Designing an antibody Fv against a DeoR family regulator

We started from an antibody Fv modelled against a DeoR family transcriptional regulator from Enterobacteriaceae. Its heavy chain lay against the target's strands, while its light chain reached across to a helix.

The target sequence: MAKPSTSLLKRRLDIAEIVRKNGEIKVDDLAEMLAVSGVTIRNDLNYLEQQGYLKRSFGVAIYTAQAGAPV

The starting design: VH: EVQLVESGPGLVQPSQSLSITCTVSGFSLTSSLDHWVRQSPGKGLEWLGVILNGGRTMYNAAFISRLSITKDNSKSQVFFKMNSLQPNDTAVYYCDRIELGGKIFNYWGQGTLVTVSA VL: DVLMTQSPLSLPVSLGDQASISCRSSQTLVEDDGVVFLEWYLQKPGQSPKLLIYKASNRLYGVPDRFSGSGSGTDFTLKISRVEAEDLGVYYCFQEYKSSGTFGGGTKLEIK

Predicted structure:
């Protein structure tokens, strides 16, 4: 797996923190907030979900209470 | 161990409201989704709605005008209210929790039968 | 509205058989990143339903590996490699793709 770029890492860290602070947030609202495409936000969320920081259901990104910090 | 118990009225008259309380014991510190599901012989399992850990709700469109799901985290209780019951609302009503931690866990109450008199 | 159609409605088996249960959705349950929003539940006789499989293919902790889920798009399958008596009951697929959830009509797994 290729390493993410610095800007990609920052965006994903920001997303993880937004989800953590809000507890849950609609995926579409997150895309609007960060001014990114739906595809971009869903790829970022897929990465974060694989890392155990959130789950997606009903179009919502839901913070999980797993140990550990985001990337 | 997490356990869910539904507490409801049993018998309801037509046009009355139904209130059911789901009491969750053995609380964990993980995020959760709490669904409400009913089951009648003619319809199988029917999803009614969900409340997320932070209070966001999603409802089945067929019920949204008469359904409200709320919760009180300090009491570990989830509340289900449905207005304007009719005989075809007779069913077993379940609360159903999915806990989102390192592992996913699923817990259902035993269900409570609600009968709406004809 | 997402409609969920299961087949067969009843599946008679002998113990030790392989069983295959189908679920079809009226629209895709797969996002453009490949994530699938489909679950499988089992309701054993006289019991509440229980989640077996999430995201089409992931078994919950404690679910035997004889259960496997597969599929993408609108077509999904649950397979049981060697049916045991404890596997009997009604199986439901469930979608949670967007703002609503929908159960399939159920498939009853029963002894011939």
């Amino acid at each position: 797996m290729a390493k993410p770029s610095t800007s990609l890492l920052k965006r994903r860290l920001d997303i993880a923190e937004i989800v953590r602070k809000n507890g849950e947030i609609k995926v579409d609202d997150l895309a609007e907030m960060l001014a990114v495409s739906g595809v971009t936000i869903r790829n970022d969320l897929n990465y974060l979900e694989q890392q155990g920081y959130l789950k997606r259901s009903f179009g919502v990104a839901i913070y999980t209470a797993q140990a550990g910090a985001p990337v | 161990e997490v356990q869910l118990v539904e507490s409801g009225p049993g018998l309801v008259q037509p046009s009355q409201s139904l209130s059911i309380t789901c009491t969750v014991s053995g609380f964990s510190l993980t995020s959760s989704l709490d669904h409400w599901v009913r089951q009648s012989p003619g319809k199988g399992l029917e999803w009614l709605g969900v409340i997320l850990n932070g209070g966001r709700t999603m409802y089945n469109a067929a019920f949204i005008s008469r359904l409200s799901i709320t919760k009180d985290n300090s009491k570990s209780q989830v509340f289900f209210k449905m207005n304007s019951l009719q005989p075809n609302d007779t069913a077993v009503y379940y609360c159903d929790r999915i806990e989102l931690g390192g592992k996913i866990f699923n817990y259902w109450g035993q269900g409570t039968l609600v009968t709406v008199s004809a | 509205d997402v409609l969920m159609t299961q087949s067969p409605l009843s599946l008679p088996v002998s113990l030790g058989d392989q069983a295959s249960i189908s679920c079809r959705s009226s629209q895709t349950l797969v996002e453009d990143d490949g994530v699938v929003f489909l679950e499988w539940y089992l309701q054993k006789p006289g019991q509440s339903p229980k989640l077996l499989i999430y995201k089409a293919s992931n078994r919950l902790y404690g679910v035997p590996d004889r259960f496997s889920g597969s599929g993408s798009g609108t077509d999904f399958t649950l397979k049981i490699s060697r049916v045991e008596a404890e596997d009997l009951g009604v199986y439901y697929c469930f979608q949670e793709y967007k703002s609503s959830g929908t159960f399939g009509g159920g498939t009853k797994l029963e002894i011939k």

Numbering here is sequential along each chain. Target F58, on a loop, sat among heavy L33, H35, W47, V50 and M58 and light F94 and E96. On one side, the CDR-H2 backbone hydrogen-bonded to target E24. On the other, acidic CDR-L1 residues paired with target R42 and R56.

All structures, and the effects of all substitutions, came from computational prediction rather than measurement. Each mutant was built on, and compared with, the best design so far, which I'll call the template.

1. Predicted affinity for the mutant with heavy L33S and light K98I went down. The leucine had rested against target F58 and I62, while the lysine only grazed F58 and G59. The mutant could not be placed reliably, so lost hydrophobic packing is only a possible explanation.

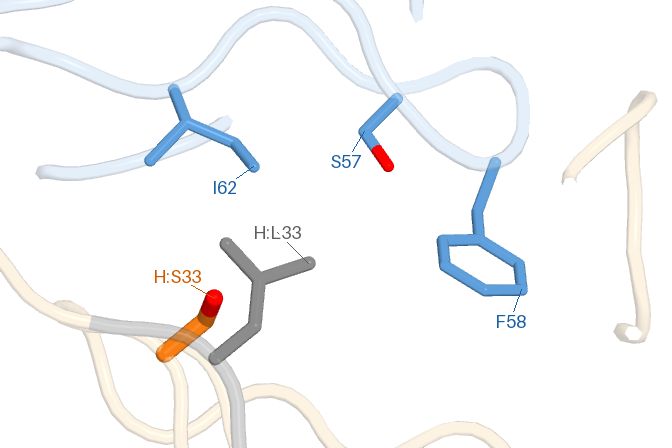
Heavy L33S, with the old side chain gray, the new one orange, and target S57, F58 and I62 blue. The close-ups each come from a single predicted structure, whose polar contacts are dashed; the discussion ignores those that don't recur across predictions.

2. Introducing heavy G54A and light K55R gave an improvement in predicted binding. Alanine kept the backbone hydrogen bond to target E24 and added packing against G23 and E24. Arginine kept the salt bridge to target E49 and also hydrogen-bonded to the backbone of target R56. Either could have helped, and this mutant became the template.

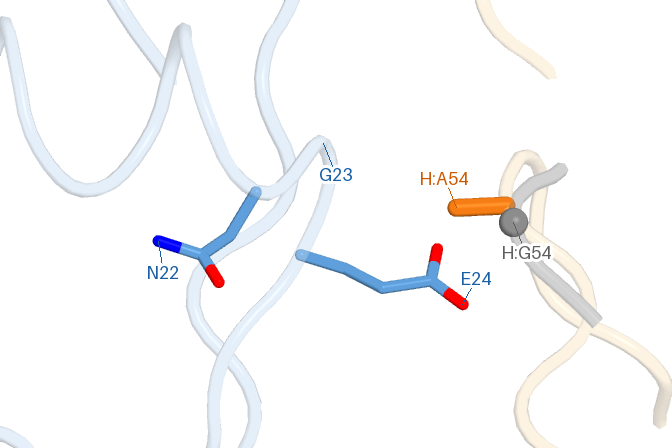
Heavy G54A beside target N22, G23 and E24.

3. The mutant with heavy L33Y and light Y97W probably bound less strongly, according to the prediction. The leucine had packed against target I62, and the light-chain tyrosine had brushed G59. Larger rings may have crowded the interface, but no dependable structure emerged to show it.

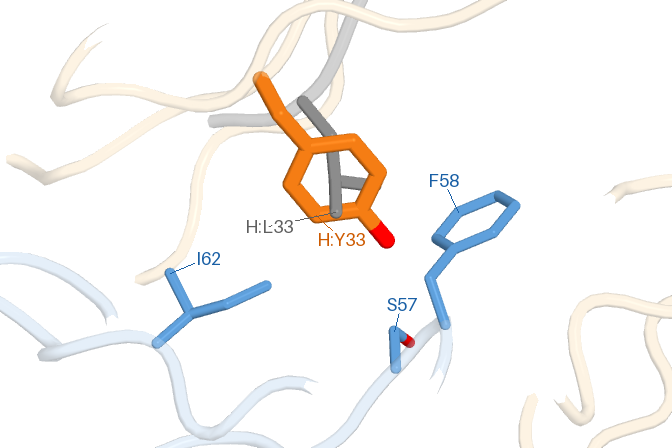
Heavy L33Y beside target S57, F58 and I62.

4. After light E31A and D33R, the modelled interface was plausibly less stable. The two acids had formed salt bridges with target R42 and R56, respectively, and neither replacement held a lasting contact. Making this loop more positive probably suited that basic patch poorly.

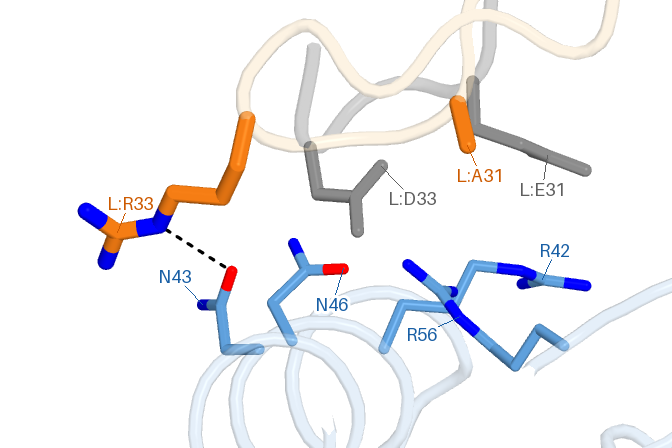
Light D33R and E31A with target R42, N43, N46 and R56.

5. The mutant with heavy R56Y and light E31W and S99I showed essentially unchanged predicted binding, so the template stayed. Tyrosine preserved arginine's contacts with target E24, K26 and V60. Tryptophan lay against target R42 without the salt bridge, and isoleucine, like serine, hardly reached F58. Light E96 lost its backbone bond to target F58, yet the losses carried no evident net cost.

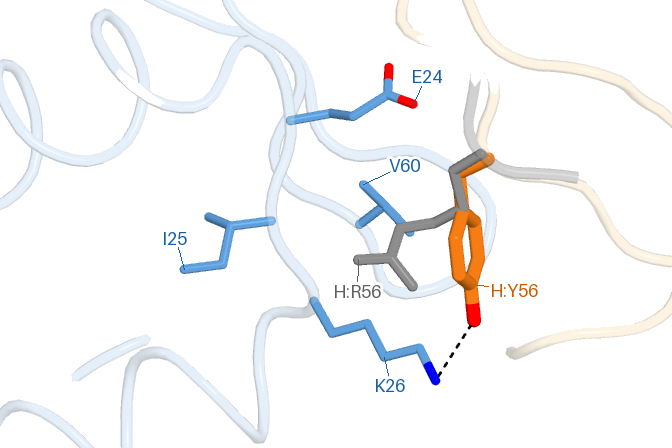
Heavy R56Y with target E24, I25, K26 and V60.

6. Predicted affinity fell with heavy L29R and L52V. Heavy L29 had only skimmed target A65, whereas L52 had nestled against target E24, V60 and I62. Valine may have been too short for that surface, although the mutant's placement was uncertain and the arginine could also have hurt.

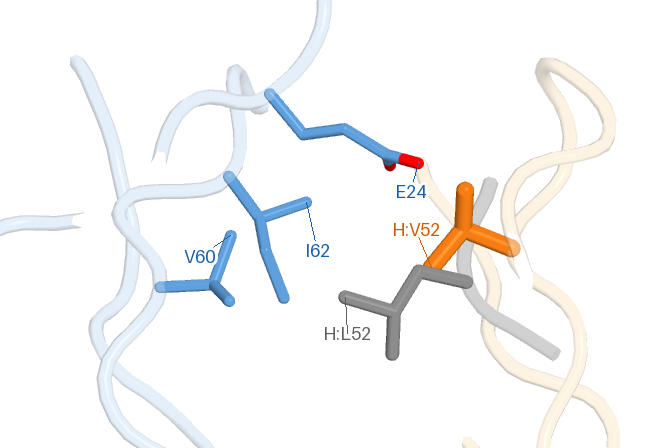
Heavy L52V, laid onto the earlier design's pose, with target E24, V60 and I62.

7. Introducing heavy S31Q and light G101D brought a large decline in predicted binding. The serine had hydrogen-bonded to the backbone of target Y63, and the glycine had lain at the edge of target F58. Without a trustworthy pose, we can only suspect a broken bond or a charge poorly accommodated beside that ring.

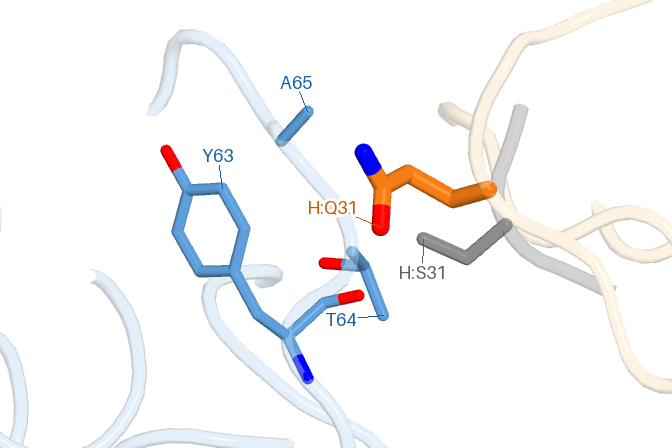
Heavy S31Q beside target Y63, T64 and A65.

8. The mutant with light Y97L and S99D probably bound more strongly, as modelled. Two marginal positions now made backbone hydrogen bonds, leucine to target G59 and aspartate to F58. The aspartate also formed a salt bridge with target K26, and light K98 gained one with target D28. CDR-L3 seemed better seated as a whole, and both substitutions entered the template.

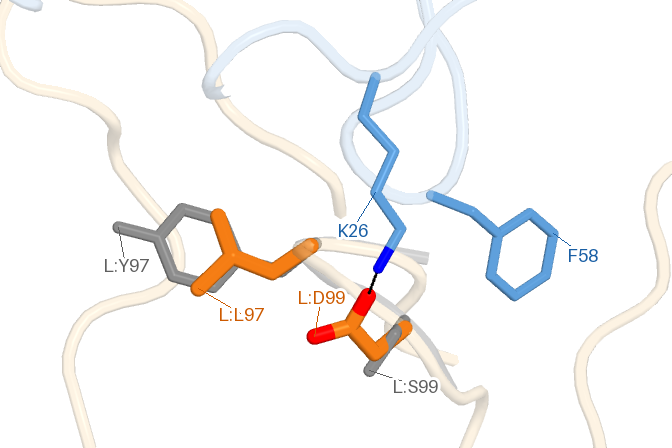
Light S99D and Y97L with target K26 and F58.

9. After heavy V50T and light S100R, the computed interface was plausibly less stable. Threonine still packed against target F58, and arginine remained at its fringe. However, CDR-L3 lost its new links to target G59, D28 and K26, suggesting that the harm was indirect.

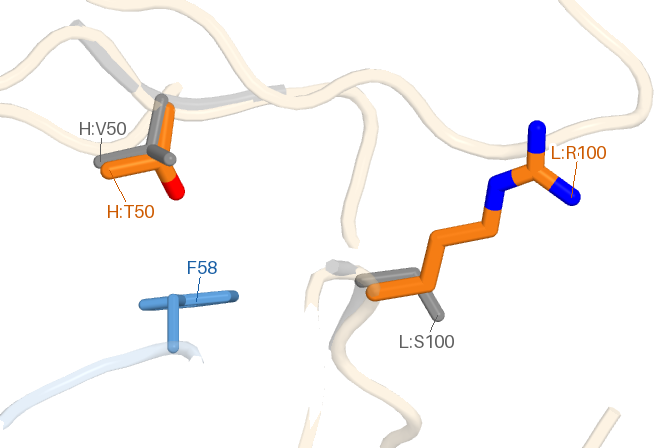
Heavy V50T and light S100R with target F58.

10. The mutant with light V35N, L97F and D99Q showed reduced predicted binding. Asparagine gained a hydrogen bond to target N46, but phenylalanine lost the backbone bond to G59, and neutral glutamine touched K26 without a salt bridge. Light K98 also left target D28 and lay near the similarly charged R42. Those costs apparently outweighed the gain.

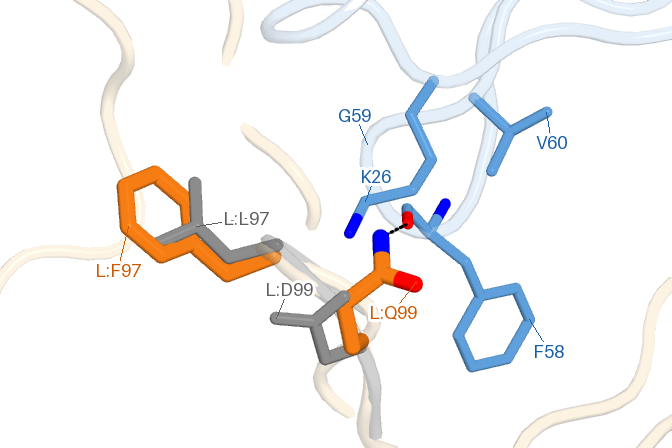
Light D99Q and L97F with target K26, F58, G59 and V60.

11. Predicted affinity rose with light D33N, E96N and S100A, and all three joined the template. Light N33 exchanged aspartate's contacts, including a salt bridge to target R56, for a hydrogen bond to the R42 backbone. Light E31 switched its salt bridge from target R42 to R56. The other two substitutions kept their contacts, while light D99 lost its bridge to target K26. The contacts alone did not explain the improvement.

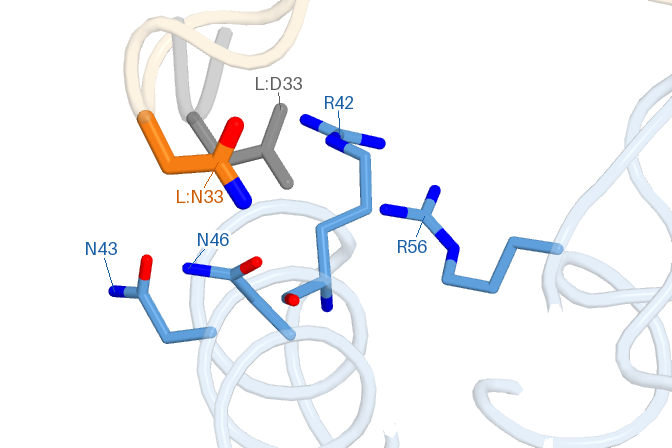
Light D33N with target R42, N43, N46 and R56.

12. Introducing heavy G102I and I104Y produced no real shift in predicted binding. Isoleucine, like glycine, scarcely met target Q66, while tyrosine turned a glancing contact with target K55 into packing. Extra bulk in CDR-H3 seemed to offer little, and the template was retained.

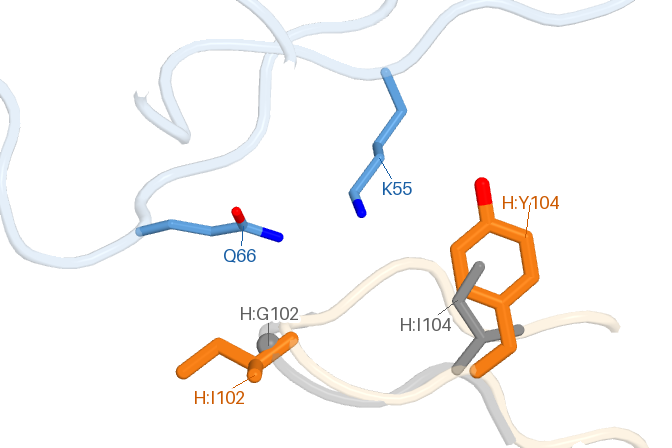
Heavy G102I and I104Y with target K55 and Q66.

13. The mutant with light D32E and R55T probably bound less strongly, by the prediction. Glutamate kept the charge but lost the salt bridge to target R42 and most of the packing on V39, so length may have mattered. Short, neutral threonine gave up arginine's bonds to target E49 and R56. Either loss could account for the decline.

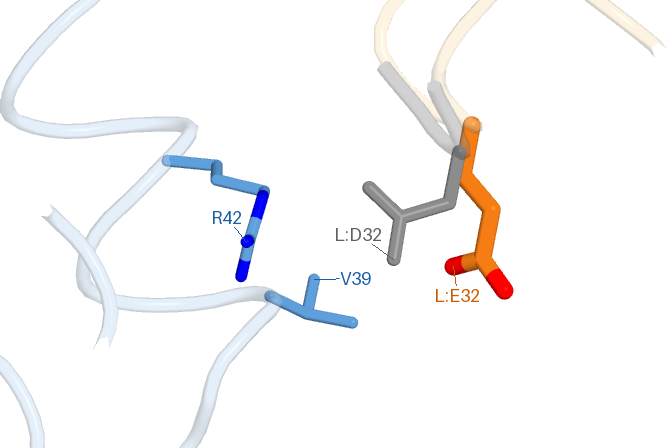
Light D32E beside target V39 and R42.

14. After heavy R56I and light D32F, the modelled interface was plausibly far less stable. Isoleucine kept arginine's packing and backbone bond, and also reached target I25. Phenylalanine stayed against target V39 but could not form the salt bridge to R42. Elsewhere, light L97 and D99 lost their backbone bonds and heavy A54 left target G23, suggesting a widespread disturbance.

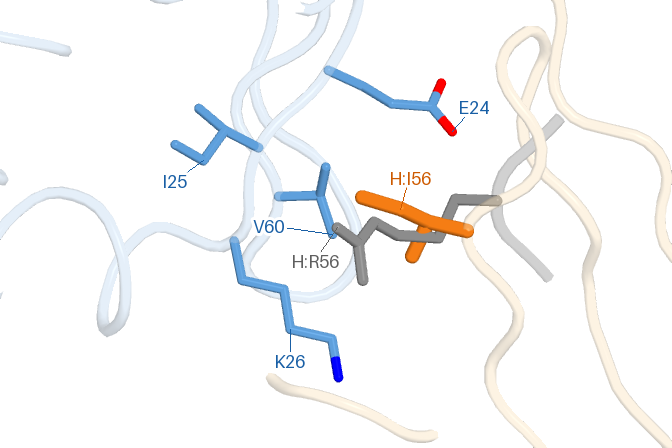
Heavy R56I with target E24, I25, K26 and V60.

15. The mutant with light R55K and A100S, both returns to starting residues, showed reduced predicted binding. Lysine kept the salt bridge to target E49 but lost the bond to the target R56 backbone, while serine, like alanine, only grazed F58. That pointed toward arginine's extra hydrogen bond, although a contribution from light position 100 remained possible.

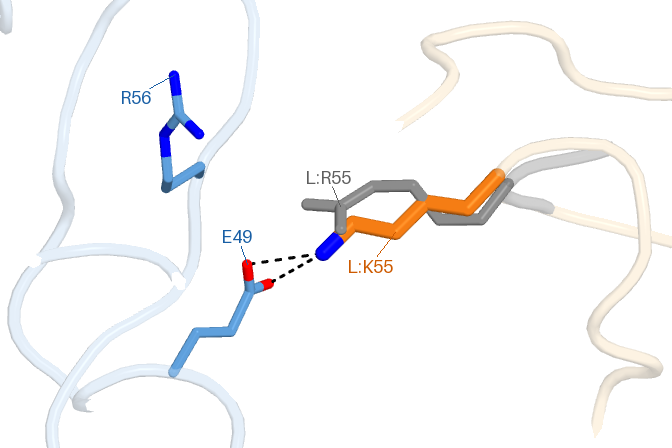
Light R55K with target E49 and R56.

The best design overall was mutant 11, carrying heavy G54A and light D33N, K55R, E96N, Y97L, S99D and S100A. It was predicted to bind far better than the starting design, with moderate confidence in its modelled interface.

Its sequence: VH: EVQLVESGPGLVQPSQSLSITCTVSGFSLTSSLDHWVRQSPGKGLEWLGVILNAGRTMYNAAFISRLSITKDNSKSQVFFKMNSLQPNDTAVYYCDRIELGGKIFNYWGQGTLVTVSA VL: DVLMTQSPLSLPVSLGDQASISCRSSQTLVEDNGVVFLEWYLQKPGQSPKLLIYRASNRLYGVPDRFSGSGSGTDFTLKISRVEAEDLGVYYCFQNLKDAGTFGGGTKLEIK

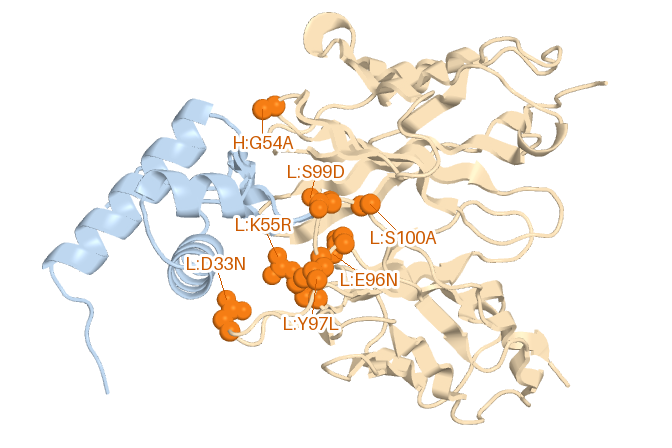
The final complex, with the target pale blue, the binder pale orange, and side chains that differ from the start as orange spheres.

So what did this target want? Substitutions always came in groups, so each preference is an inference. The predictions favored a largely hydrophobic pocket around target F58, including heavy L33, W47, V50 and M58 and light F94, with heavy L52 covering target V60 and I62. They also favored backbone hydrogen bonds: from CDR-H2, with alanine at heavy 54, to target E24, and from light N96, L97 and D99 to the F58 and G59 loop.

Around that core, they favored acidic light E31 and D32 facing the target's arginines, neutral asparagine at light 33, and arginine at light 55 to reach both target E49 and the nearby backbone. They argued against resizing the leucines at heavy 33 and 52, making CDR-L1 more basic with arginine, replacing light D32, or placing large or charged side chains at heavy 31 and light 100 and 101.